Engineer: The target is a Knr4/Smi1-like domain-containing protein from Bacillales. Its site spans helices and loops, mixing hydrophobic side chains with many acidic ones.

The target sequence is MEIQKESIIYPIPDKNLITRVEESFEIKFPIDFTDFILKNNGAVPITGFFQYKSNRYVVDRFLCLLDNPGENDRGMYDIKVVFSQLDERIISDEDSTGAELVPFTALFAGNFVCLDYSESKTNPTICIWYNEDSGEFEPVTEKIADNVNDFLSMLEE

The starting minibinder, 86 residues long, is SRRERIRAREKLNAVLERAEEKFGDLMRGFILLVWPDLEDRNKLKQYVALIFLPNPTDEEAERVRRFLADRLGDRFAVEVRPKPER

Structure prediction before any mutation:
Amino acid sequence: MEIQKESIIYPIPDKNLITRVEESFEIKFPIDFTDFILKNNGAVPITGFFQYKSNRYVVDRFLCLLDNPGENDRGMYDIKVVFSQLDERIISDEDSTGAELVPFTALFAGNFVCLDYSESKTNPTICIWYNEDSGEFEPVTEKIADNVNDFLSMLEE
Amino acid sequence: SRRERIRAREKLNAVLERAEEKFGDLMRGFILLVWPDLEDRNKLKQYVALIFLPNPTDEEAERVRRFLADRLGDRFAVEVRPKPER
Repeated sequence: MEIQKESIIYPIPDKNLITRVEESFEIKFPIDFTDFILKNNGAVPITGFFQYKSNRYVVDRFLCLLDNPGENDRGMYDIKVVFSQLDERIISDEDSTGAELVPFTALFAGNFVCLDYSESKTNPTICIWYNEDSGEFEPVTEKIADNVNDFLSMLEE
Repeated sequence: SRRERIRAREKLNAVLERAEEKFGDLMRGFILLVWPDLEDRNKLKQYVALIFLPNPTDEEAERVRRFLADRLGDRFAVEVRPKPER
């Protein structure tokens, strides 16, 4: 999977930032996600589309991790900023304190590809979260891959 | 809890609406970024709320920041800045 190198959002996150995001979300990022973010922080993929079943999806860009989103012109693409913007529409359990869905790829039409932690806090699957169909405490998702590397392979054609 | 987060977000939205009424054109087209404050040592689950104004003077930005901070309390670390240039 190739990216537009000039689209990478700097600075690249360090281990300390990744750990603090994990603590805030009460989840563990899998190794393939961590490798992905360190290499492609917020980048735009060159083959920015994939098909799943009878639908074609167009990728806007990958999201990023930034220590201080407010000091970056692209802070609106920070994962924790996007998570806060979506708020109760990516949460199904009103009483949970952590994240169930962690967006990491922006699609057209306001949809997101997410890490889905609904069944495991350490081994997430990959889903699409559907913006138009999701409501407060009623996220609508569709599983598309077992892990990040499998998802990224779908972008290669 | 999520209920506390929702209440904080509702308060933020209400206070911003009042700020738009008070400050008029100064806030026209503002951008809001919100994220959890990862440096919150007291574990109160404080949020950073950053407001970008289109063309404030330093004094105008401070007036807006103070208005928001006074009404939002300690659940939000409020920052107000001019929108980034191209």

Analyst: All structures and outcomes here are computed rather than measured, so real binding may differ. At the start, the binder's first helix faces the target's acidic loops, while its first strand runs along target K80, V81 and S84.

Engineer: Does the binder edit R81F favour binding or disfavour it?

Analyst: Disfavours it, by prediction. Binder R81, on the third strand, hydrogen-bonds to the backbone of target G70. Phenylalanine cannot donate that bond, a plausible cause, though this candidate's placement is uncertain. The starting design remains the current lead.

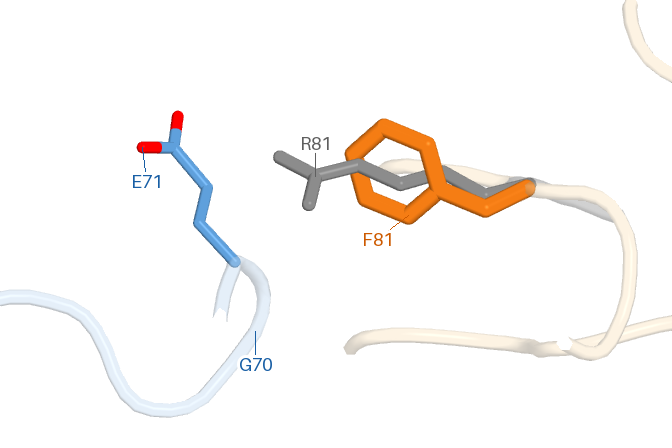
R81F overlaid on the earlier pose near target G70 and E71, with the old side chain gray, the new one orange and target residues blue. Each close-up shows one of several predicted models, with close polar atoms joined by dashes; the text follows the consensus of the predictions, so the two can differ.

Engineer: How do E39D and N42G together alter the interaction with the target?

Analyst: The predicted interaction is greatly enhanced. Both sit in a binder loop. E39 forms a salt bridge with target R20, which the shorter D39 only grazes. N42 has no stable contact, while G42 brushes target R20, E23 and S24. Elsewhere, binder R2 gains contacts with target T97 and E100, while binder L38 and L50 lose their packing on target K80 and G70, respectively. Smaller side chains may let the binder settle differently, but neither edit can be credited alone. Both enter the current lead.

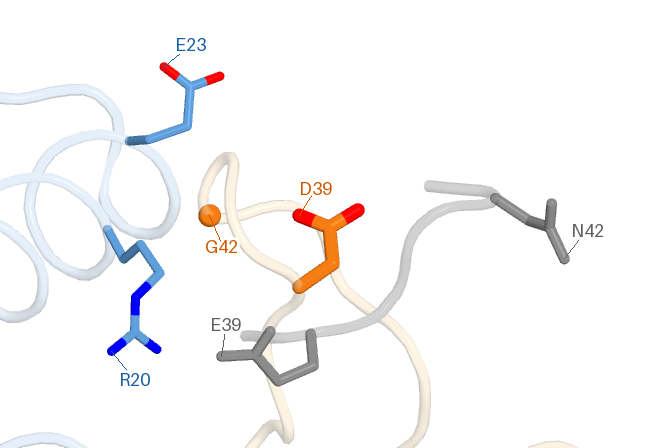
E39D and N42G near target R20 and E23.

Engineer: What verdict would you give L38E?

Analyst: Very unfavourable; predicted binding drops steeply. Binder L38, on the first strand, rests against target S24. With glutamate, the candidate has no reliable placement, perhaps because a charge is costly to bury there.

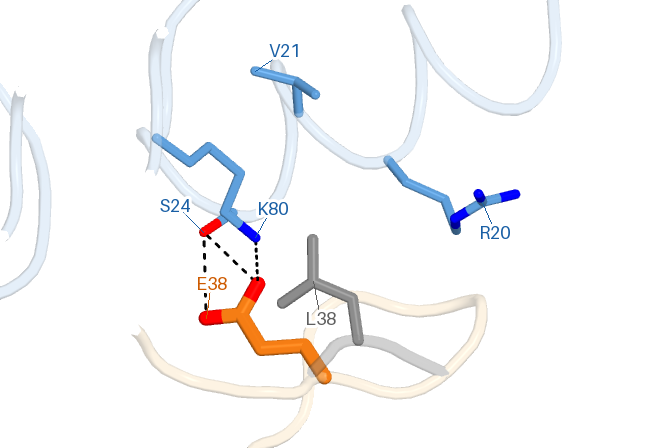
L38E near target R20, V21, S24 and K80.

Engineer: Is R5Y deleterious to binding?

Analyst: No, it is modelled as about neutral. On the first helix, binder R5 lies against target F83 and pairs with D87. Tyrosine instead packs against target S84 and D87 and hydrogen-bonds to the S84 backbone, apparently an even trade. The current lead keeps R5.

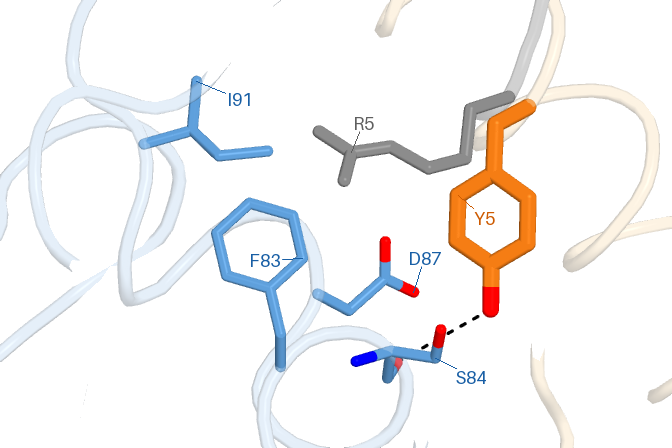
R5Y near target F83, S84, D87 and I91.

Engineer: Should I expect L44V to boost binding?

Analyst: Yes, a boost is predicted. Binder loop residue L44 has no lasting contact, and valine only skims target S24, but binder L38 gains packing against target V21. The benefit may therefore be indirect. V44 joins the current lead.

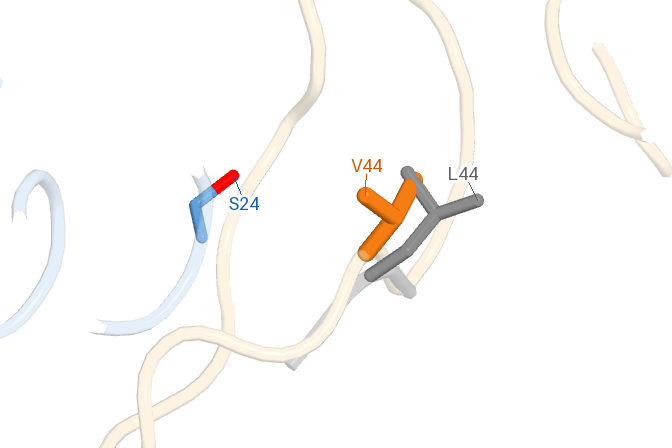
L44V near target S24.

Engineer: Does W35S favour binding or disfavour it?

Analyst: Strongly disfavours it, in the prediction. Binder W35, on the first strand, nestles against target P69, G70, K80 and V81. Serine presumably cannot fill the space of that broad ring, and no convincing bound arrangement emerges.

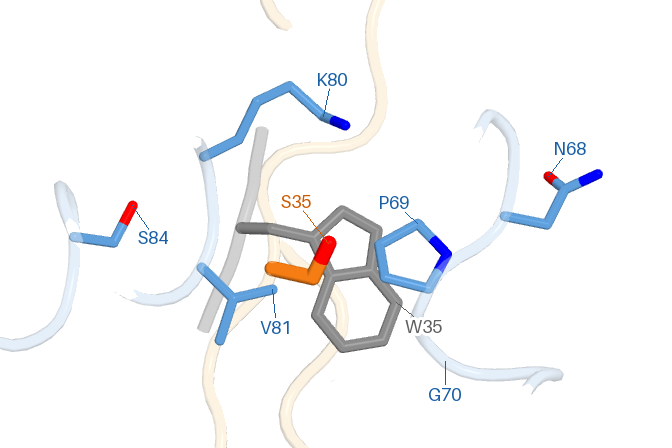
W35S near target P69, G70, K80 and V81.

Engineer: How does combining P36E and V44T alter the interaction?

Analyst: The computed interaction is greatly diminished. Binder P36, on the first strand, packs against target K80, whereas glutamate hardly reaches K80 or S84. Threonine loses valine's faint touch on target S24. The strand gains backbone hydrogen bonds to target Q85, but binder R5 loses target F83 and D87. Either edit could be responsible, and neither is kept.

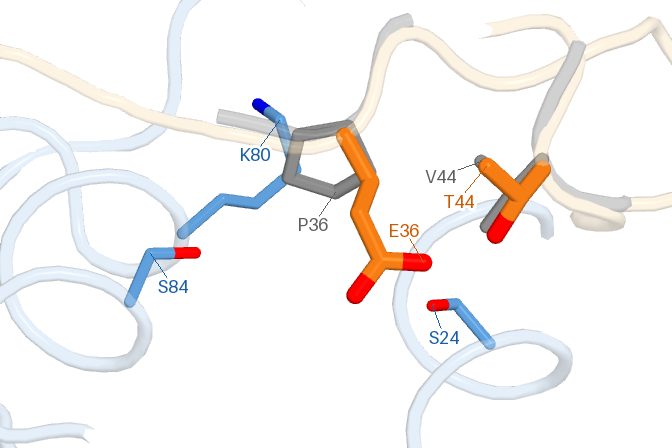
P36E and V44T near target S24, K80 and S84.

Engineer: What is your verdict on W35R?

Analyst: Very unfavourable; expected binding falls sharply, and the candidate cannot be placed reliably. Arginine is long, but it probably matches tryptophan's packing poorly and brings positive charge near target K80. With serine also failing, the aromatic ring seems to matter.

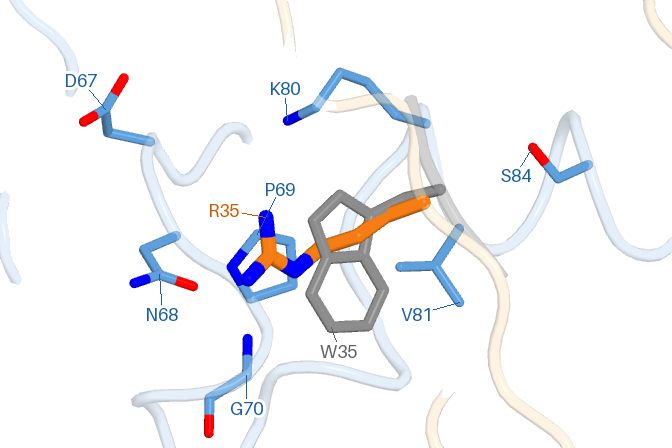
W35R overlaid on the earlier pose near target P69, G70, K80 and V81.

Engineer: Is E10R deleterious?

Analyst: No, it is predicted to be advantageous. Binder E10, on the first helix, has no consistent partner, while arginine forms a salt bridge with target E136. Reversing the charge plausibly suits this acidic patch. R10 enters the current lead.

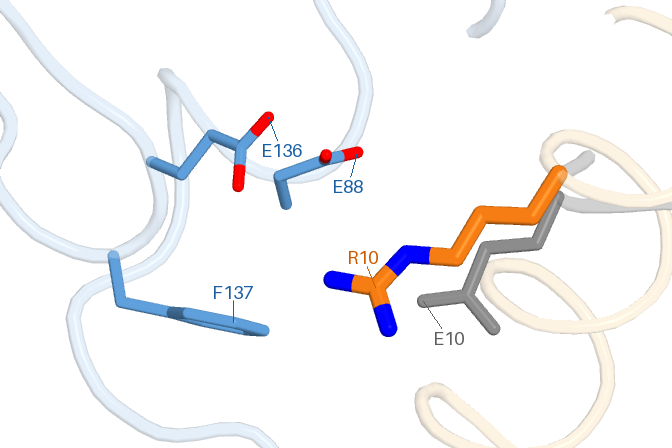
E10R near target E88, E136 and F137.

Engineer: Should I expect a boost from P36H?

Analyst: No, expect a large decline. Binder P36 sits against target K80, and with histidine the binder's position becomes uncertain. Proline's compact ring and restricted backbone may suit this spot, which would also fit the candidate containing P36E.

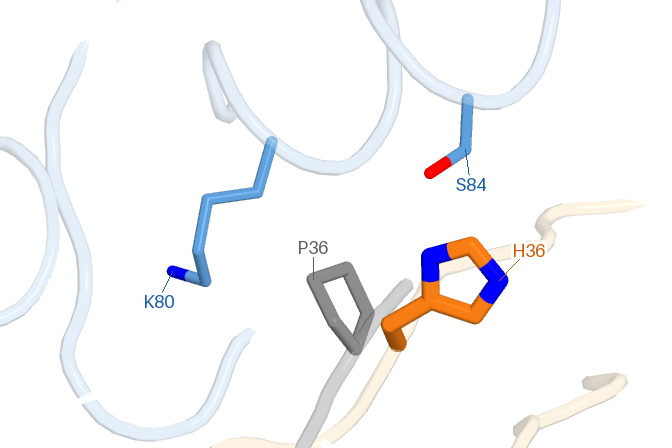
P36H near target K80 and S84.

Engineer: Do D39Y and D40Y together favour binding or disfavour it?

Analyst: They disfavour it, as modelled. Both binder loop aspartates only graze target R20. Y39 packs against target R20 and D67 and hydrogen-bonds to D67, while Y40 finds no steady partner. Binder L38 trades target S24 for contacts with R20 and K80. These contacts don't explain the decline, and both aspartates stay.

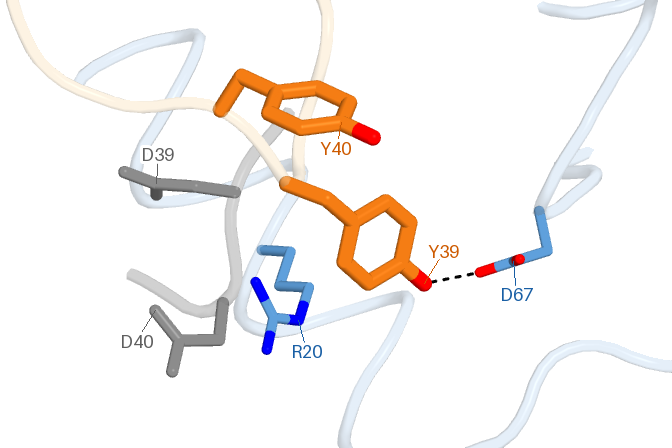
D39Y and D40Y near target R20 and D67.

Engineer: How does G42E alter the interaction?

Analyst: It is greatly diminished in the prediction. Binder G42 lightly touches target R20, E23 and S24, and the glutamate candidate has no dependable placement. Crowding, repulsion from target E23 or loss of glycine's backbone freedom could each contribute.

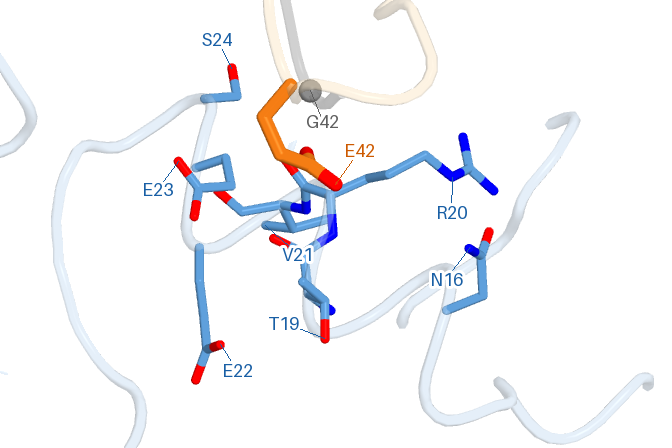
G42E overlaid on the earlier pose near target R20, E23 and S24.

Engineer: What verdict would you give R2I?

Analyst: Neutral; predicted binding is roughly flat. Binder R2, on the first helix, packs along a target loop, hydrogen-bonds to the backbone of its D93, T97 and G98, and pairs with E100. Isoleucine instead lies against target F83, I91, E94 and G98. Binder I6 gains packing and R10 gains a salt bridge to target E88, while binder R3 and R5 lose contacts. The gains apparently offset the losses. R2 stays.

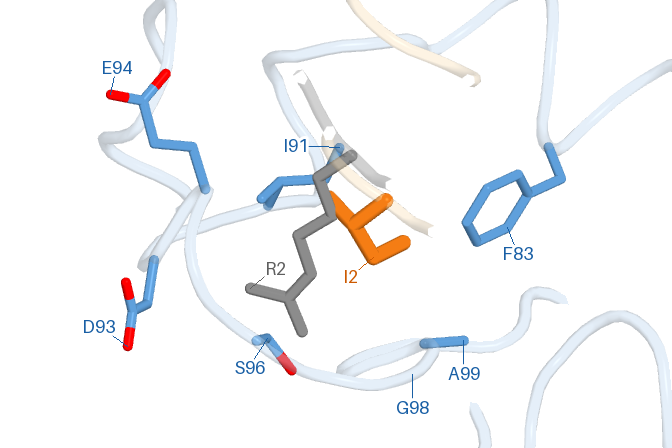
R2I near target F83, I91, E94 and G98.

Engineer: Is R10K deleterious to binding?

Analyst: No, it is computed to be about neutral. Binder R10 forms a salt bridge with target E136, which lysine scarcely reaches. Having positive rather than negative charge here may matter more than that particular bridge. The current lead keeps R10.

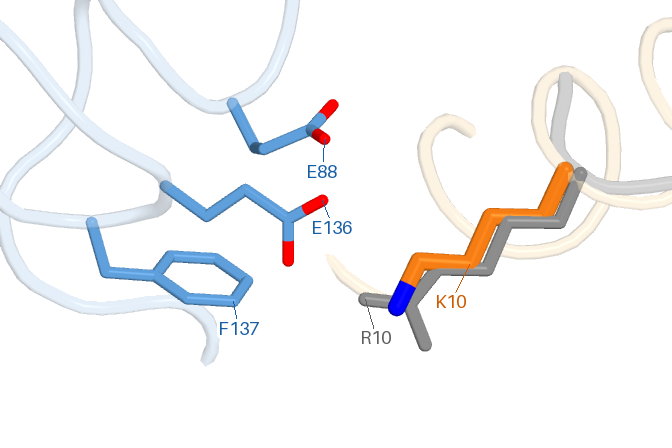
R10K near target E88, E136 and F137.

Engineer: Should I expect D39T to boost binding?

Analyst: No, expect little change. Either side chain only brushes target R20. Binder G42 gains a backbone hydrogen bond with target S24, without evident benefit, so D39 stays.

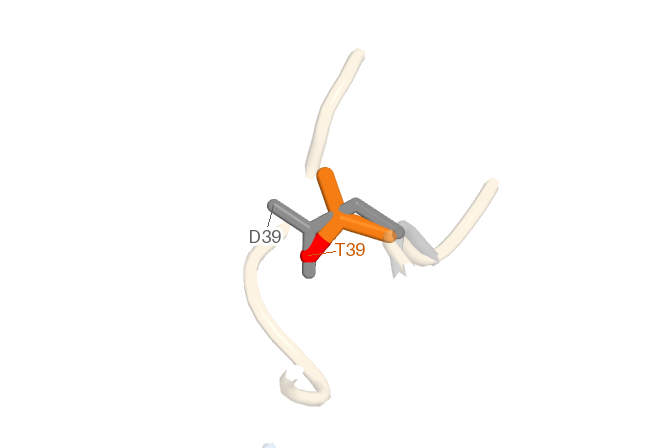
D39T, with no target residue close enough to be drawn.

Engineer: Which candidate is best overall?

Analyst: The current lead, carrying E39D, N42G, L44V and E10R. It is predicted to bind far better than the start, with a confidently modelled interface.

Its sequence is SRRERIRARRKLNAVLERAEEKFGDLMRGFILLVWPDLDDRGKVKQYVALIFLPNPTDEEAERVRRFLADRLGDRFAVEVRPKPER

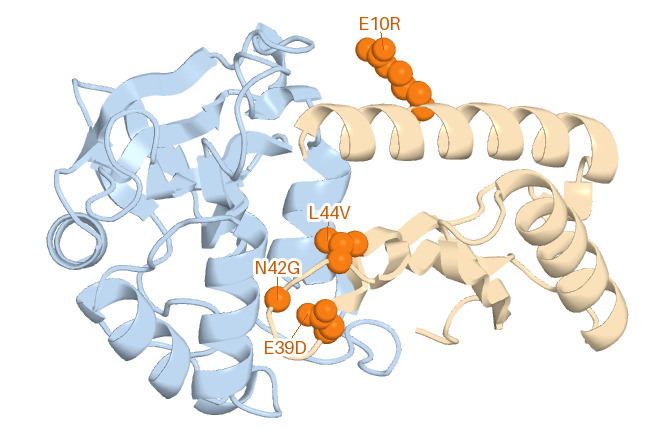
The final complex, with the target pale blue, the binder pale orange and side chains that differ from the start as orange spheres.

Engineer: What does this target want from a binder?

Analyst: The predictions favour a positively charged first helix facing the acidic loops. Binder R2, R3, R5 and R10 form salt bridges, R9 bonds to the target S84 backbone, and I6 packs against target E88 and F137. There is some latitude: isoleucine at 2, tyrosine at 5 and lysine at 10 each do about as well.

The first strand looks less forgiving. Alongside binder L33 and V34, the predictions favour a large aromatic at 35, proline at 36 and a hydrophobic side chain at 38. In the following loop they favour aspartate or threonine at 39, glycine at 42 and valine at 44, and on the third strand, arginine at 81 to reach target G70 and E71.

They argue against serine or arginine at 35, histidine at 36, glutamate at 38 or 42, and phenylalanine at 81, as well as the pairs P36E with V44T and D39Y with D40Y.